User: The target is the ChsH2 rubredoxin-like zinc ribbon domain-containing protein from Nitrososphaerota.

Target sequence: MSFESELKKGRFAVGQCTKCNRVSWPPSESCNNCFGEMVQRPVKEPGTIIECSAIDGKAFAMAEFEGVIRILGSIPEKNLEPGHKVKITRCGFDQTPKFTFALI

Starting nanobody, numbered sequentially rather than by an antibody scheme: QVQLQESGGGLVQAGGSLRLSCAASGSTSGIIGMGWYRQAPGKQRELVAHSFIGIGPIYADSVKGRFTISRDNAKNTVYLQMNSLKPEDTAVYYCNAINWTRAGRFEQYWGQGTQVTVSS

A model of the two together, with the target as the first chain:
Amino acid sequence: MSFESELKKGRFAVGQCTKCNRVSWPPSESCNNCFGEMVQRPVKEPGTIIECSAIDGKAFAMAEFEGVIRILGSIPEKNLEPGHKVKITRCGFDQTPKFTFALI
Amino acid sequence: QVQLQESGGGLVQAGGSLRLSCAASGSTSGIIGMGWYRQAPGKQRELVAHSFIGIGPIYADSVKGRFTISRDNAKNTVYLQMNSLKPEDTAVYYCNAINWTRAGRFEQYWGQGTQVTVSS
């Protein structure tokens, strides 16, 4: 299953190694650490805002999931700070992955 | 280091069209957004349009419906199609890129600017 097709269905799936449990995204066919088999599963939430900014009052953030997965997304809420917890409310794929977050 | 080169500016009559281009070179792998600002004489620099990988485009209210931003990620190039130009669109147009650094911060880079002059 490709990560693009999962995103088009609104599902954010990450890769996890069955041997060393390392998580990565996009999913690879084999683990970069131990070359073990990778399986795909839904990302574990919440994520944490690492950095945030805004252009013309429209906020965006880099959020980190599972300590290693960093993705850029838009956020409709105001007054964002690094350290705030987020969930993914929408994801998709249109030429690139697309993500929308909400504060928890 | 990221270098930005604008092109496509010039003189045009009101109601006309121009297409601006901005090509990024150097260490471009961290670029997450590219866009356009403009500055008229005696005015502060203002957002025109911006495009992010992973987020939809952003437009200033004054250009919505007239300007369209697009991006060619393979060429690290952003375009601004400017239609129905008005004298108030006269400004130096600056390319902007937003980079996500390994230090976990957003950084901005700016081009040298290209002049757009709209005559009545």

Reply: All structures and binding effects discussed here are computed predictions, not laboratory measurements.

User: How does I98R in the binder look for binding?

Reply: Unremarkable, with predicted binding about the same. Ile98, in CDR3, only grazes the target's Ile55 and Phe60. Arginine rests against that Ile55, plausibly through its hydrocarbon stem, but its charge finds no partner. The starting design remains the parent.

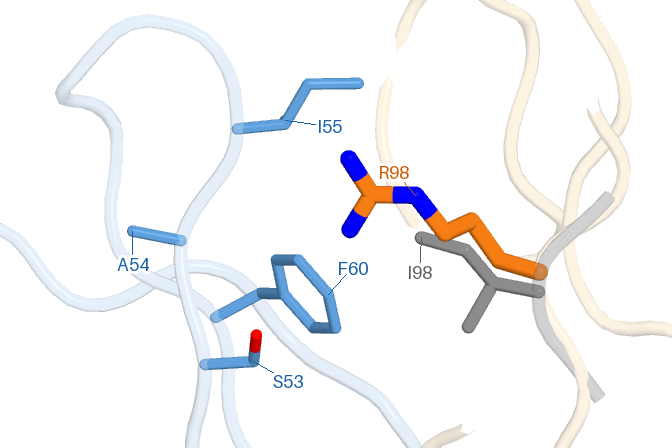
I98R beside target Ser53, Ala54, Ile55 and Phe60, with the old side chain gray, the new one orange and the target's residues blue. The close-ups each come from a single predicted structure, whose polar contacts are dashed; only those that persist from model to model count as bonds in the text.

User: Does F106Y undermine what the parent already does well?

Reply: Yes, predicted binding is far worse. Phe106, in CDR3, nestles among the target's Glu51, Cys52, Ser53, Phe60 and Leu72. Tyrosine adds only a hydroxyl, which may be hard to accommodate there, but the mutant has no reliable modelled pose to confirm this.

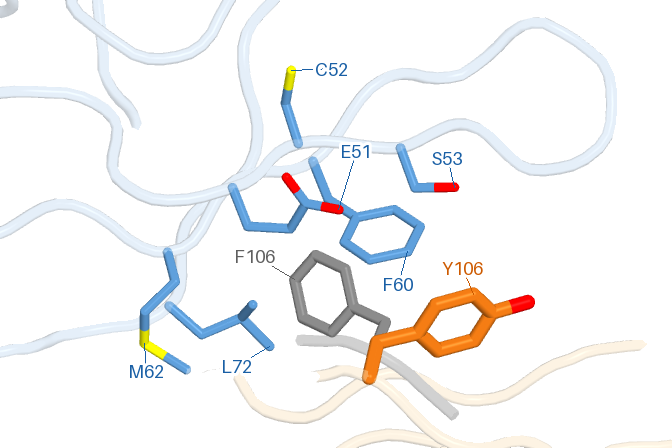
F106Y laid onto the parent's pose, among target Glu51, Cys52, Ser53, Phe60, Met62 and Leu72.

User: Would W100F make the binder better?

Reply: Probably, yes: predicted binding improves. Trp100, in CDR3, lies against the target's Ile50, Glu51 and Met62. Phenylalanine keeps the hydrophobic partners and gives up Glu51. Elsewhere, the binder's Phe106 gains target Met62, while its Ile53 leaves target Thr96. The smaller ring may let CDR3 settle more snugly onto this nonpolar patch. W100F is carried forward.

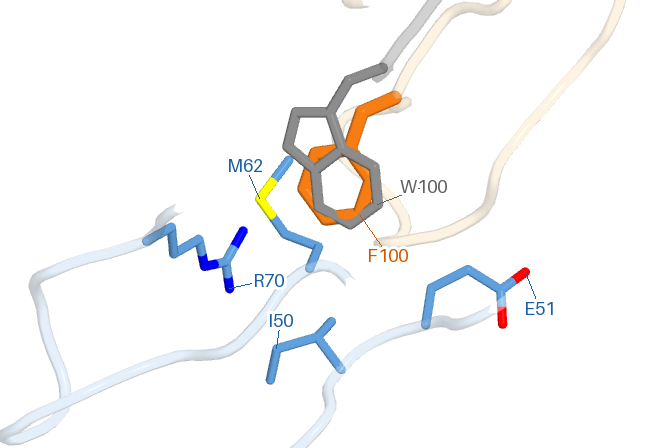
W100F beside target Ile50, Glu51, Met62 and Arg70.

User: How does F106Y look on this new parent?

Reply: Very poor; predicted binding deteriorates sharply. Here Phe106 touches the target's Glu51, Cys52, Ser53, Phe60, Met62 and Leu72, and its backbone hydrogen-bonds to Glu51. With tyrosine, the binder again cannot be placed with confidence, so a smaller ring at binder position 100 does not appear to make the hydroxyl acceptable.

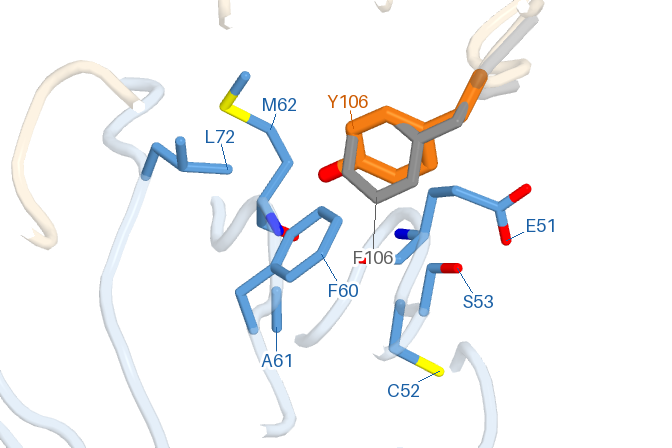
F106Y laid onto the pose of the W100F parent, with target Glu51, Ser53, Phe60, Met62 and Leu72 nearby.

User: Does F106N undermine the parent?

Reply: Yes, it is predicted to bind far worse. Asparagine puts a short, polar amide where the ring meets the target's Phe60, Met62 and Leu72. No dependable pose emerges, so the loss of hydrophobic packing is only a likely explanation.

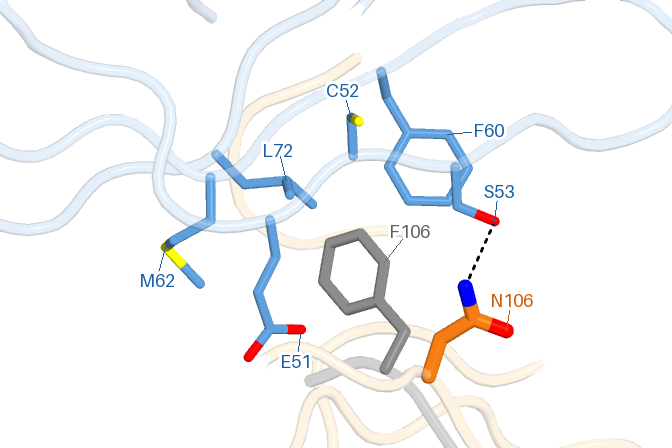
F106N among target Glu51, Cys52, Ser53, Phe60, Met62 and Leu72.

User: Would I55Y make the binder better?

Reply: Probably not; it looks worse in the predictions. The binder's Ile55, in CDR2, sits against the target's Phe60, Leu72, Gly73 and Ser74, with a backbone hydrogen bond to Lys98. Tyrosine gives these up and merely brushes Lys98. The binder's Phe52 also loses target Leu72, though its Ile98 gains target Ile55. The ring seems too bulky for the spot that isoleucine fills.

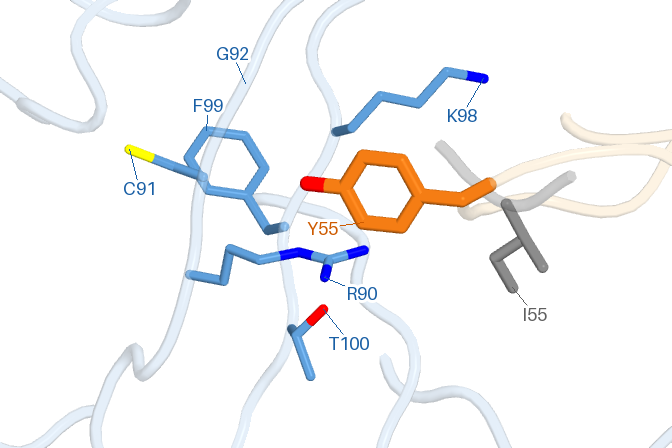
I55Y with the parent laid onto the mutant's pose, near target Arg90, Cys91, Gly92, Lys98, Phe99 and Thr100.

User: How does G104R look for binding?

Reply: Unremarkable, with computed binding essentially unchanged. Gly104, in CDR3, hardly reaches the target's Ile50 and Glu51. Arginine lies along Ile50 and forms a salt bridge with target Glu64, but it also approaches the positive charge of target Arg70. Attraction and repulsion may cancel, and the parent stays.

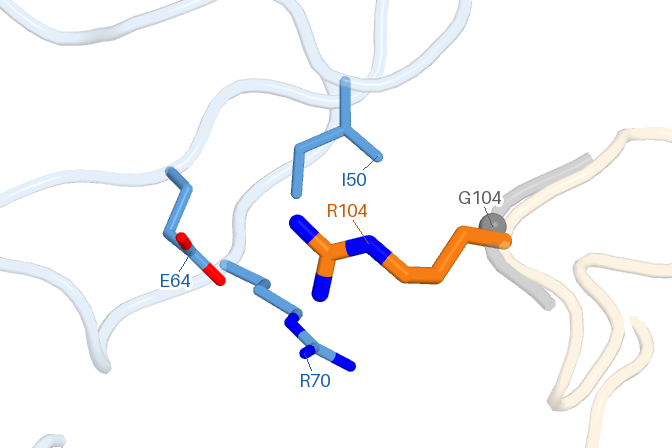
G104R beside target Ile50, Glu64 and Arg70.

User: Does F106V undermine the parent's hold on the target?

Reply: Yes, the predicted loss is large, and no trustworthy pose is found. Valine is hydrophobic, but it is short and branched, and probably cannot span the target's surface from Cys52 to Leu72 as phenylalanine does. Nonpolar character alone seems insufficient here.

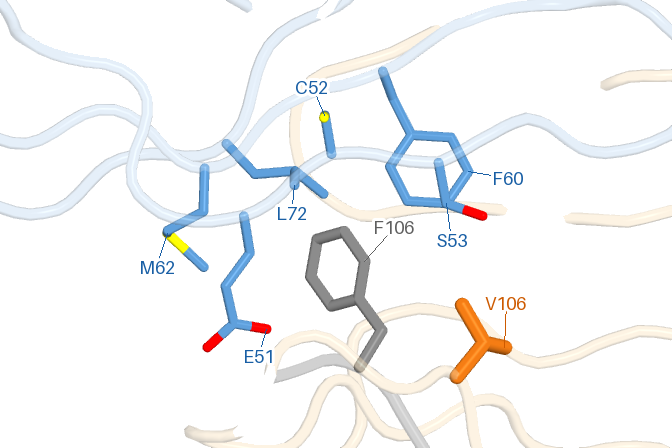
F106V among target Glu51, Cys52, Ser53, Phe60, Met62 and Leu72.

User: Would G54K improve the binder?

Reply: Probably not; modelled binding is worse. Gly54, in CDR2, makes backbone-to-backbone hydrogen bonds with the target's Pro97 and Phe99. Lysine loses them and leans on target Leu72 instead. The binder's Phe52 loses its own contact with Leu72, while its Ile53 gains a backbone hydrogen bond to target Thr96. The new contacts apparently do not repay the lost backbone pairing.

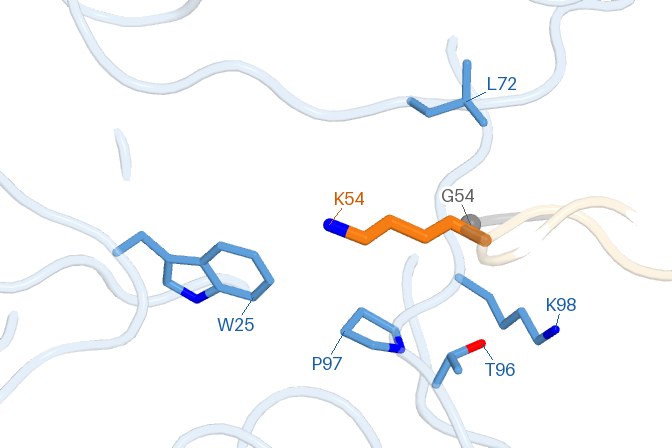
G54K beside target Trp25, Leu72, Thr96, Pro97 and Lys98.

User: How does F106M look for binding?

Reply: Very poor; predicted binding falls steeply. Methionine is fairly large and nonpolar, but its flexible chain may be no substitute for a flat, rigid ring against the target's Phe60, Met62 and Leu72. The mutant's pose is too uncertain to show new contacts.

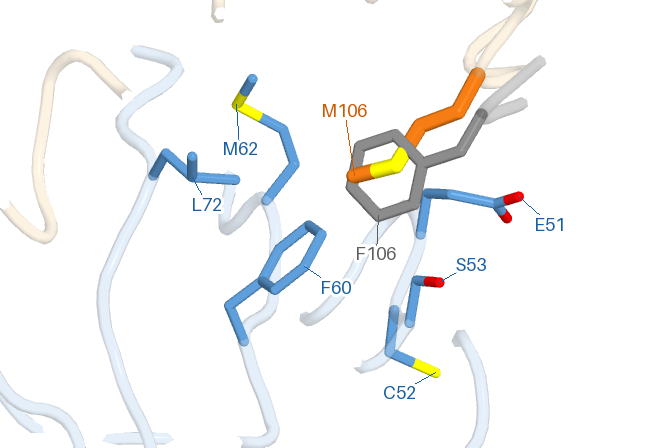
F106M among target Glu51, Cys52, Ser53, Phe60, Met62 and Leu72.

User: Does G56D undermine what the parent does well?

Reply: No, it builds on it, with better predicted binding. Gly56, in CDR2, only skims the target's Lys98, whereas aspartate forms a salt bridge with it. The binder's Ile58 also gains contact with target Ile55, while the binder's Ile55 loses target Leu72. The new charge pair is the likeliest source of the gain. G56D joins W100F in the parent.

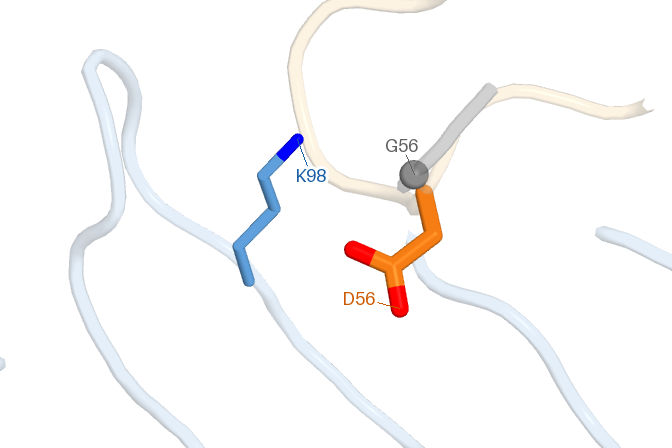
G56D beside target Lys98.

User: Would G104L make the binder better?

Reply: Probably not; predicted binding looks unchanged. Leucine rests on the target's Ile50, where glycine only grazes Ile50 and Glu51. This hydrophobic contact may be too peripheral to matter, and the change is not kept.

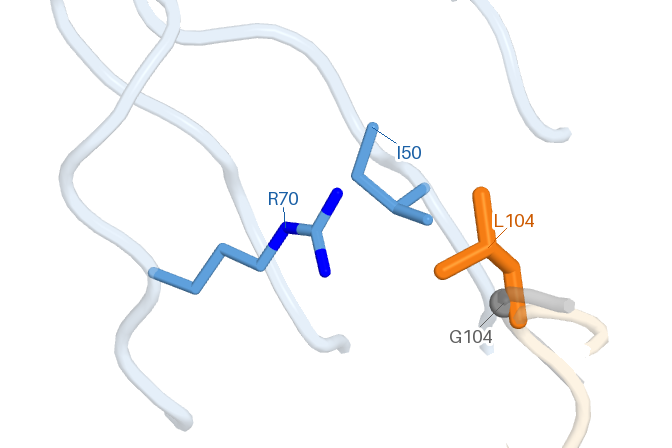
G104L beside target Ile50 and Arg70.

User: How does G54Q look for binding?

Reply: Promising: predicted binding improves. In this parent, Gly54 pairs its backbone with that of the target's Phe99. Glutamine preserves that hydrogen bond, fits against target Ile71, Leu72 and Phe99, and adds a hydrogen bond to the backbone of Leu72.

So there is room for a side chain here. The neutral amide seems to suit the site while preserving the backbone pairing that lysine loses, although lysine is modelled on a parent without G56D. G54Q is carried forward.

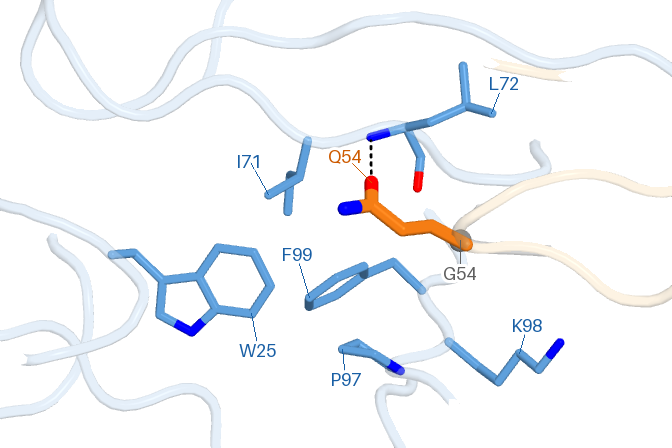
G54Q among target Trp25, Ile71, Leu72, Pro97, Lys98 and Phe99.

User: Does G104L undermine this updated parent?

Reply: No, it is predicted to keep pace. Leucine again turns glycine's faint touch on target Ile50 into real contact, and the binder's Ile55 regains target Leu72. The extra packing brings no clear benefit, so Gly104 stays.

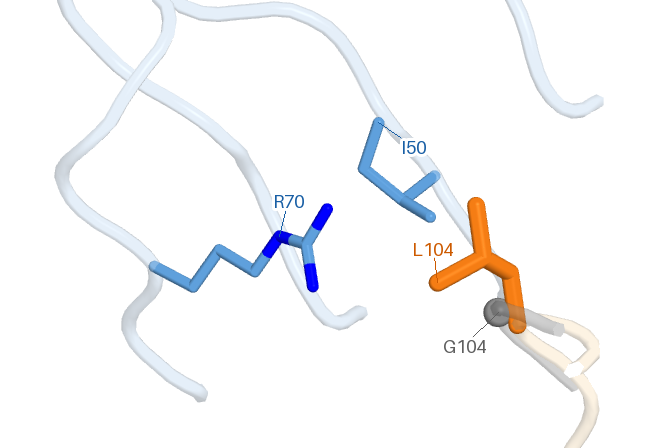
G104L on the parent carrying G54Q, beside target Ile50 and Arg70.

User: Would I58W make the binder better?

Reply: Probably not; computed binding is about level. The binder's Ile58, in CDR2, touches the target's Ile55 and Lys58, and tryptophan extends that to Phe60. Meanwhile, the binder's Ile55 trades target Phe60 for Leu72, and its Ile98 picks up Phe60. The large ring seems to redistribute the packing without improving it, and the parent stands.

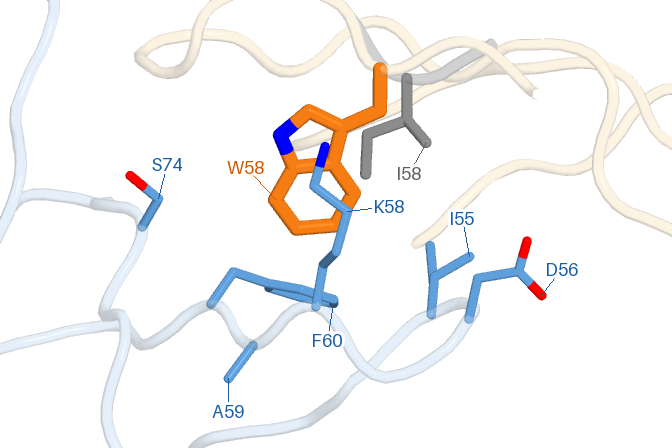
I58W beside target Ile55, Asp56, Lys58, Ala59, Phe60 and Ser74.

User: How does I32Y look for binding?

Reply: Very poor; binding is predicted to deteriorate greatly. Ile32, in CDR1, rests on the target's Leu72. Tyrosine keeps that contact and reaches target Met62, and the binder's Asp56 gains a salt bridge with target Arg90.

However, the binder's Gln54 loses target Ile71, its Phe100 loses target Ile50, and its Phe106 loses the backbone hydrogen bond to target Glu51. The larger ring may act as a wedge, gaining contacts while unseating both CDR2 and CDR3.

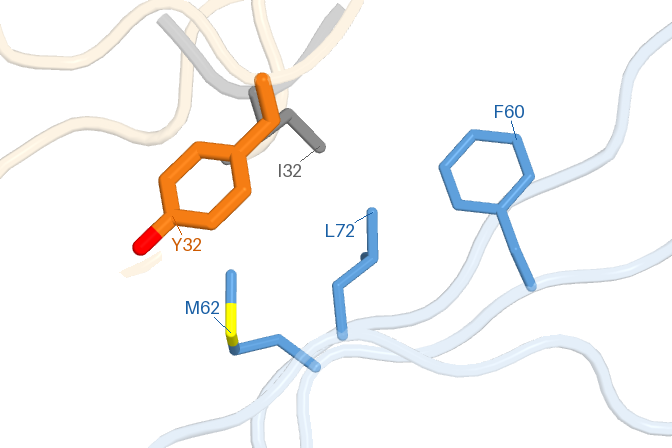
I32Y beside target Phe60, Met62 and Leu72.

User: Does G104R undermine the parent as it now stands?

Reply: No, predicted binding holds steady. As before, arginine goes beyond glycine's glancing contacts to lie on target Ile50 and pair with Glu64, at the price of nearing Arg70. With leucine also neutral, this position seems tolerant but unrewarding. The parent keeps glycine.

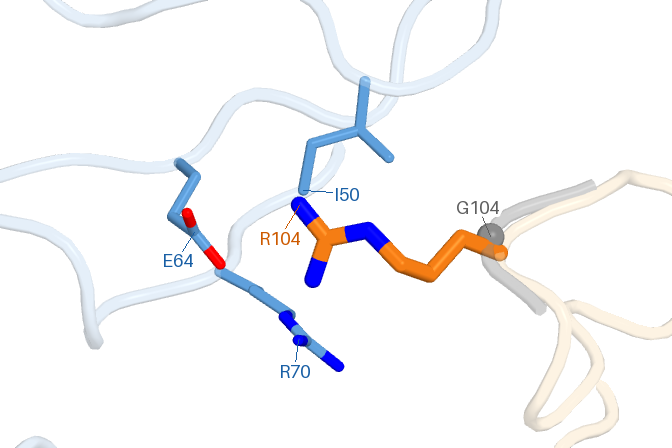
G104R on the parent carrying G54Q+G56D+W100F, beside target Ile50, Glu64 and Arg70.

User: Would I55V make the binder better?

Reply: Probably not; it looks unchanged in the predictions. The binder's Ile55 touches the target's Phe60, Gly73 and Ser74, with a backbone hydrogen bond to Lys98. Valine keeps Gly73 and Ser74, exchanges Phe60 for Leu72 and loses that bond. Tyrosine also loses the bond but fares worse, which suggests that a compact side chain seated on Gly73 and Ser74 matters more. Isoleucine stays.

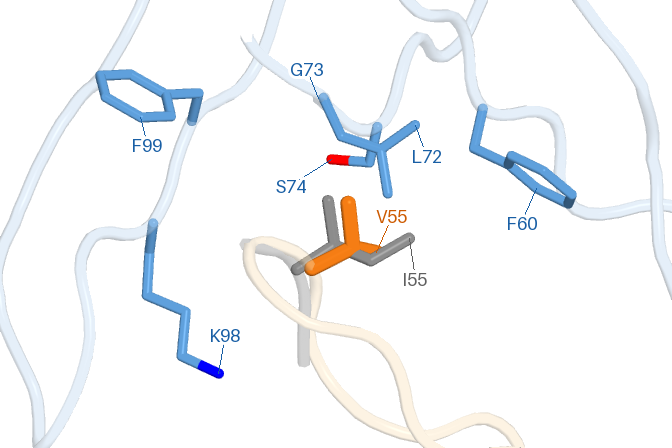
I55V among target Phe60, Leu72, Gly73, Ser74, Lys98 and Phe99.

User: How does F52Y look for binding?

Reply: Poor; predicted binding weakens. Phe52, in CDR2, lies against the target's Ile55, Phe60 and Leu72, and tyrosine touches the same residues, so the contacts do not explain the result. One possibility is the cost of placing a hydroxyl in nonpolar surroundings.

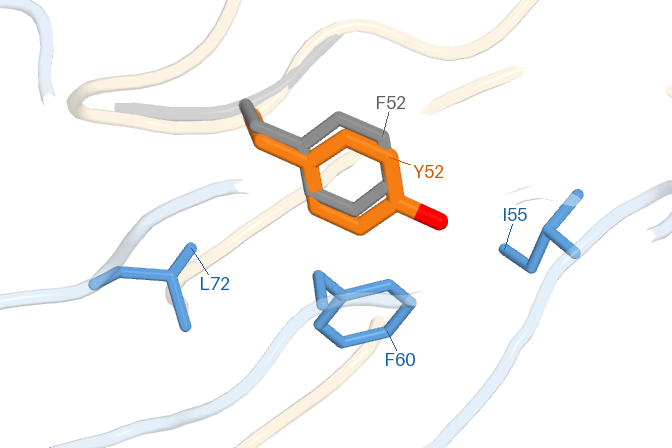
F52Y beside target Ile55, Phe60 and Leu72.

User: Which design comes out best overall?

Reply: The one carrying G54Q+G56D+W100F. It is predicted to bind far better than the starting nanobody, and its interface is modelled with confidence.

Its sequence: QVQLQESGGGLVQAGGSLRLSCAASGSTSGIIGMGWYRQAPGKQRELVAHSFIQIDPIYADSVKGRFTISRDNAKNTVYLQMNSLKPEDTAVYYCNAINFTRAGRFEQYWGQGTQVTVSS

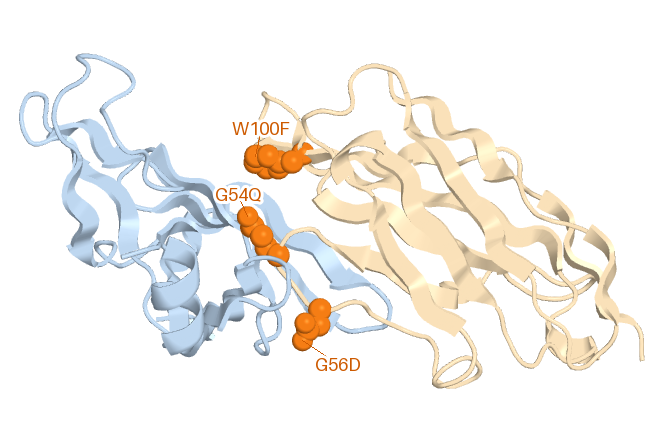
The whole final complex, with the target pale blue, the binder pale orange and the side chains of G54Q+G56D+W100F as orange spheres.

User: What does this target want from a binder?

Reply: The predictions favor well-fitted nonpolar side chains over the target's strands, around Ile50, Ile55, Phe60, Met62 and Leu72. The binder's Phe106 appears to be the anchor, since tyrosine, asparagine, valine and methionine all fare far worse. Phenylalanine is also preferred to tryptophan at binder position 100 and to tyrosine at 52. Compact aliphatic residues suit binder positions 32 (isoleucine) and 55 (isoleucine or valine), while the binder's Leu47, His50 and Ile58 surround target Ile55.

In CDR2, they favor polar side chains with specific partners: glutamine at 54, bonding to the backbone of target Leu72 while staying paired with Phe99, and aspartate at 56, facing target Lys98.

They argue against lysine at binder position 54 and tyrosine at 32, 52, 55 or 106. Larger side chains at binder positions 58 and 104, or arginine at 98, add contact without improving predicted binding. New contacts seem to help most when they suit the local chemistry and leave the core packing in place.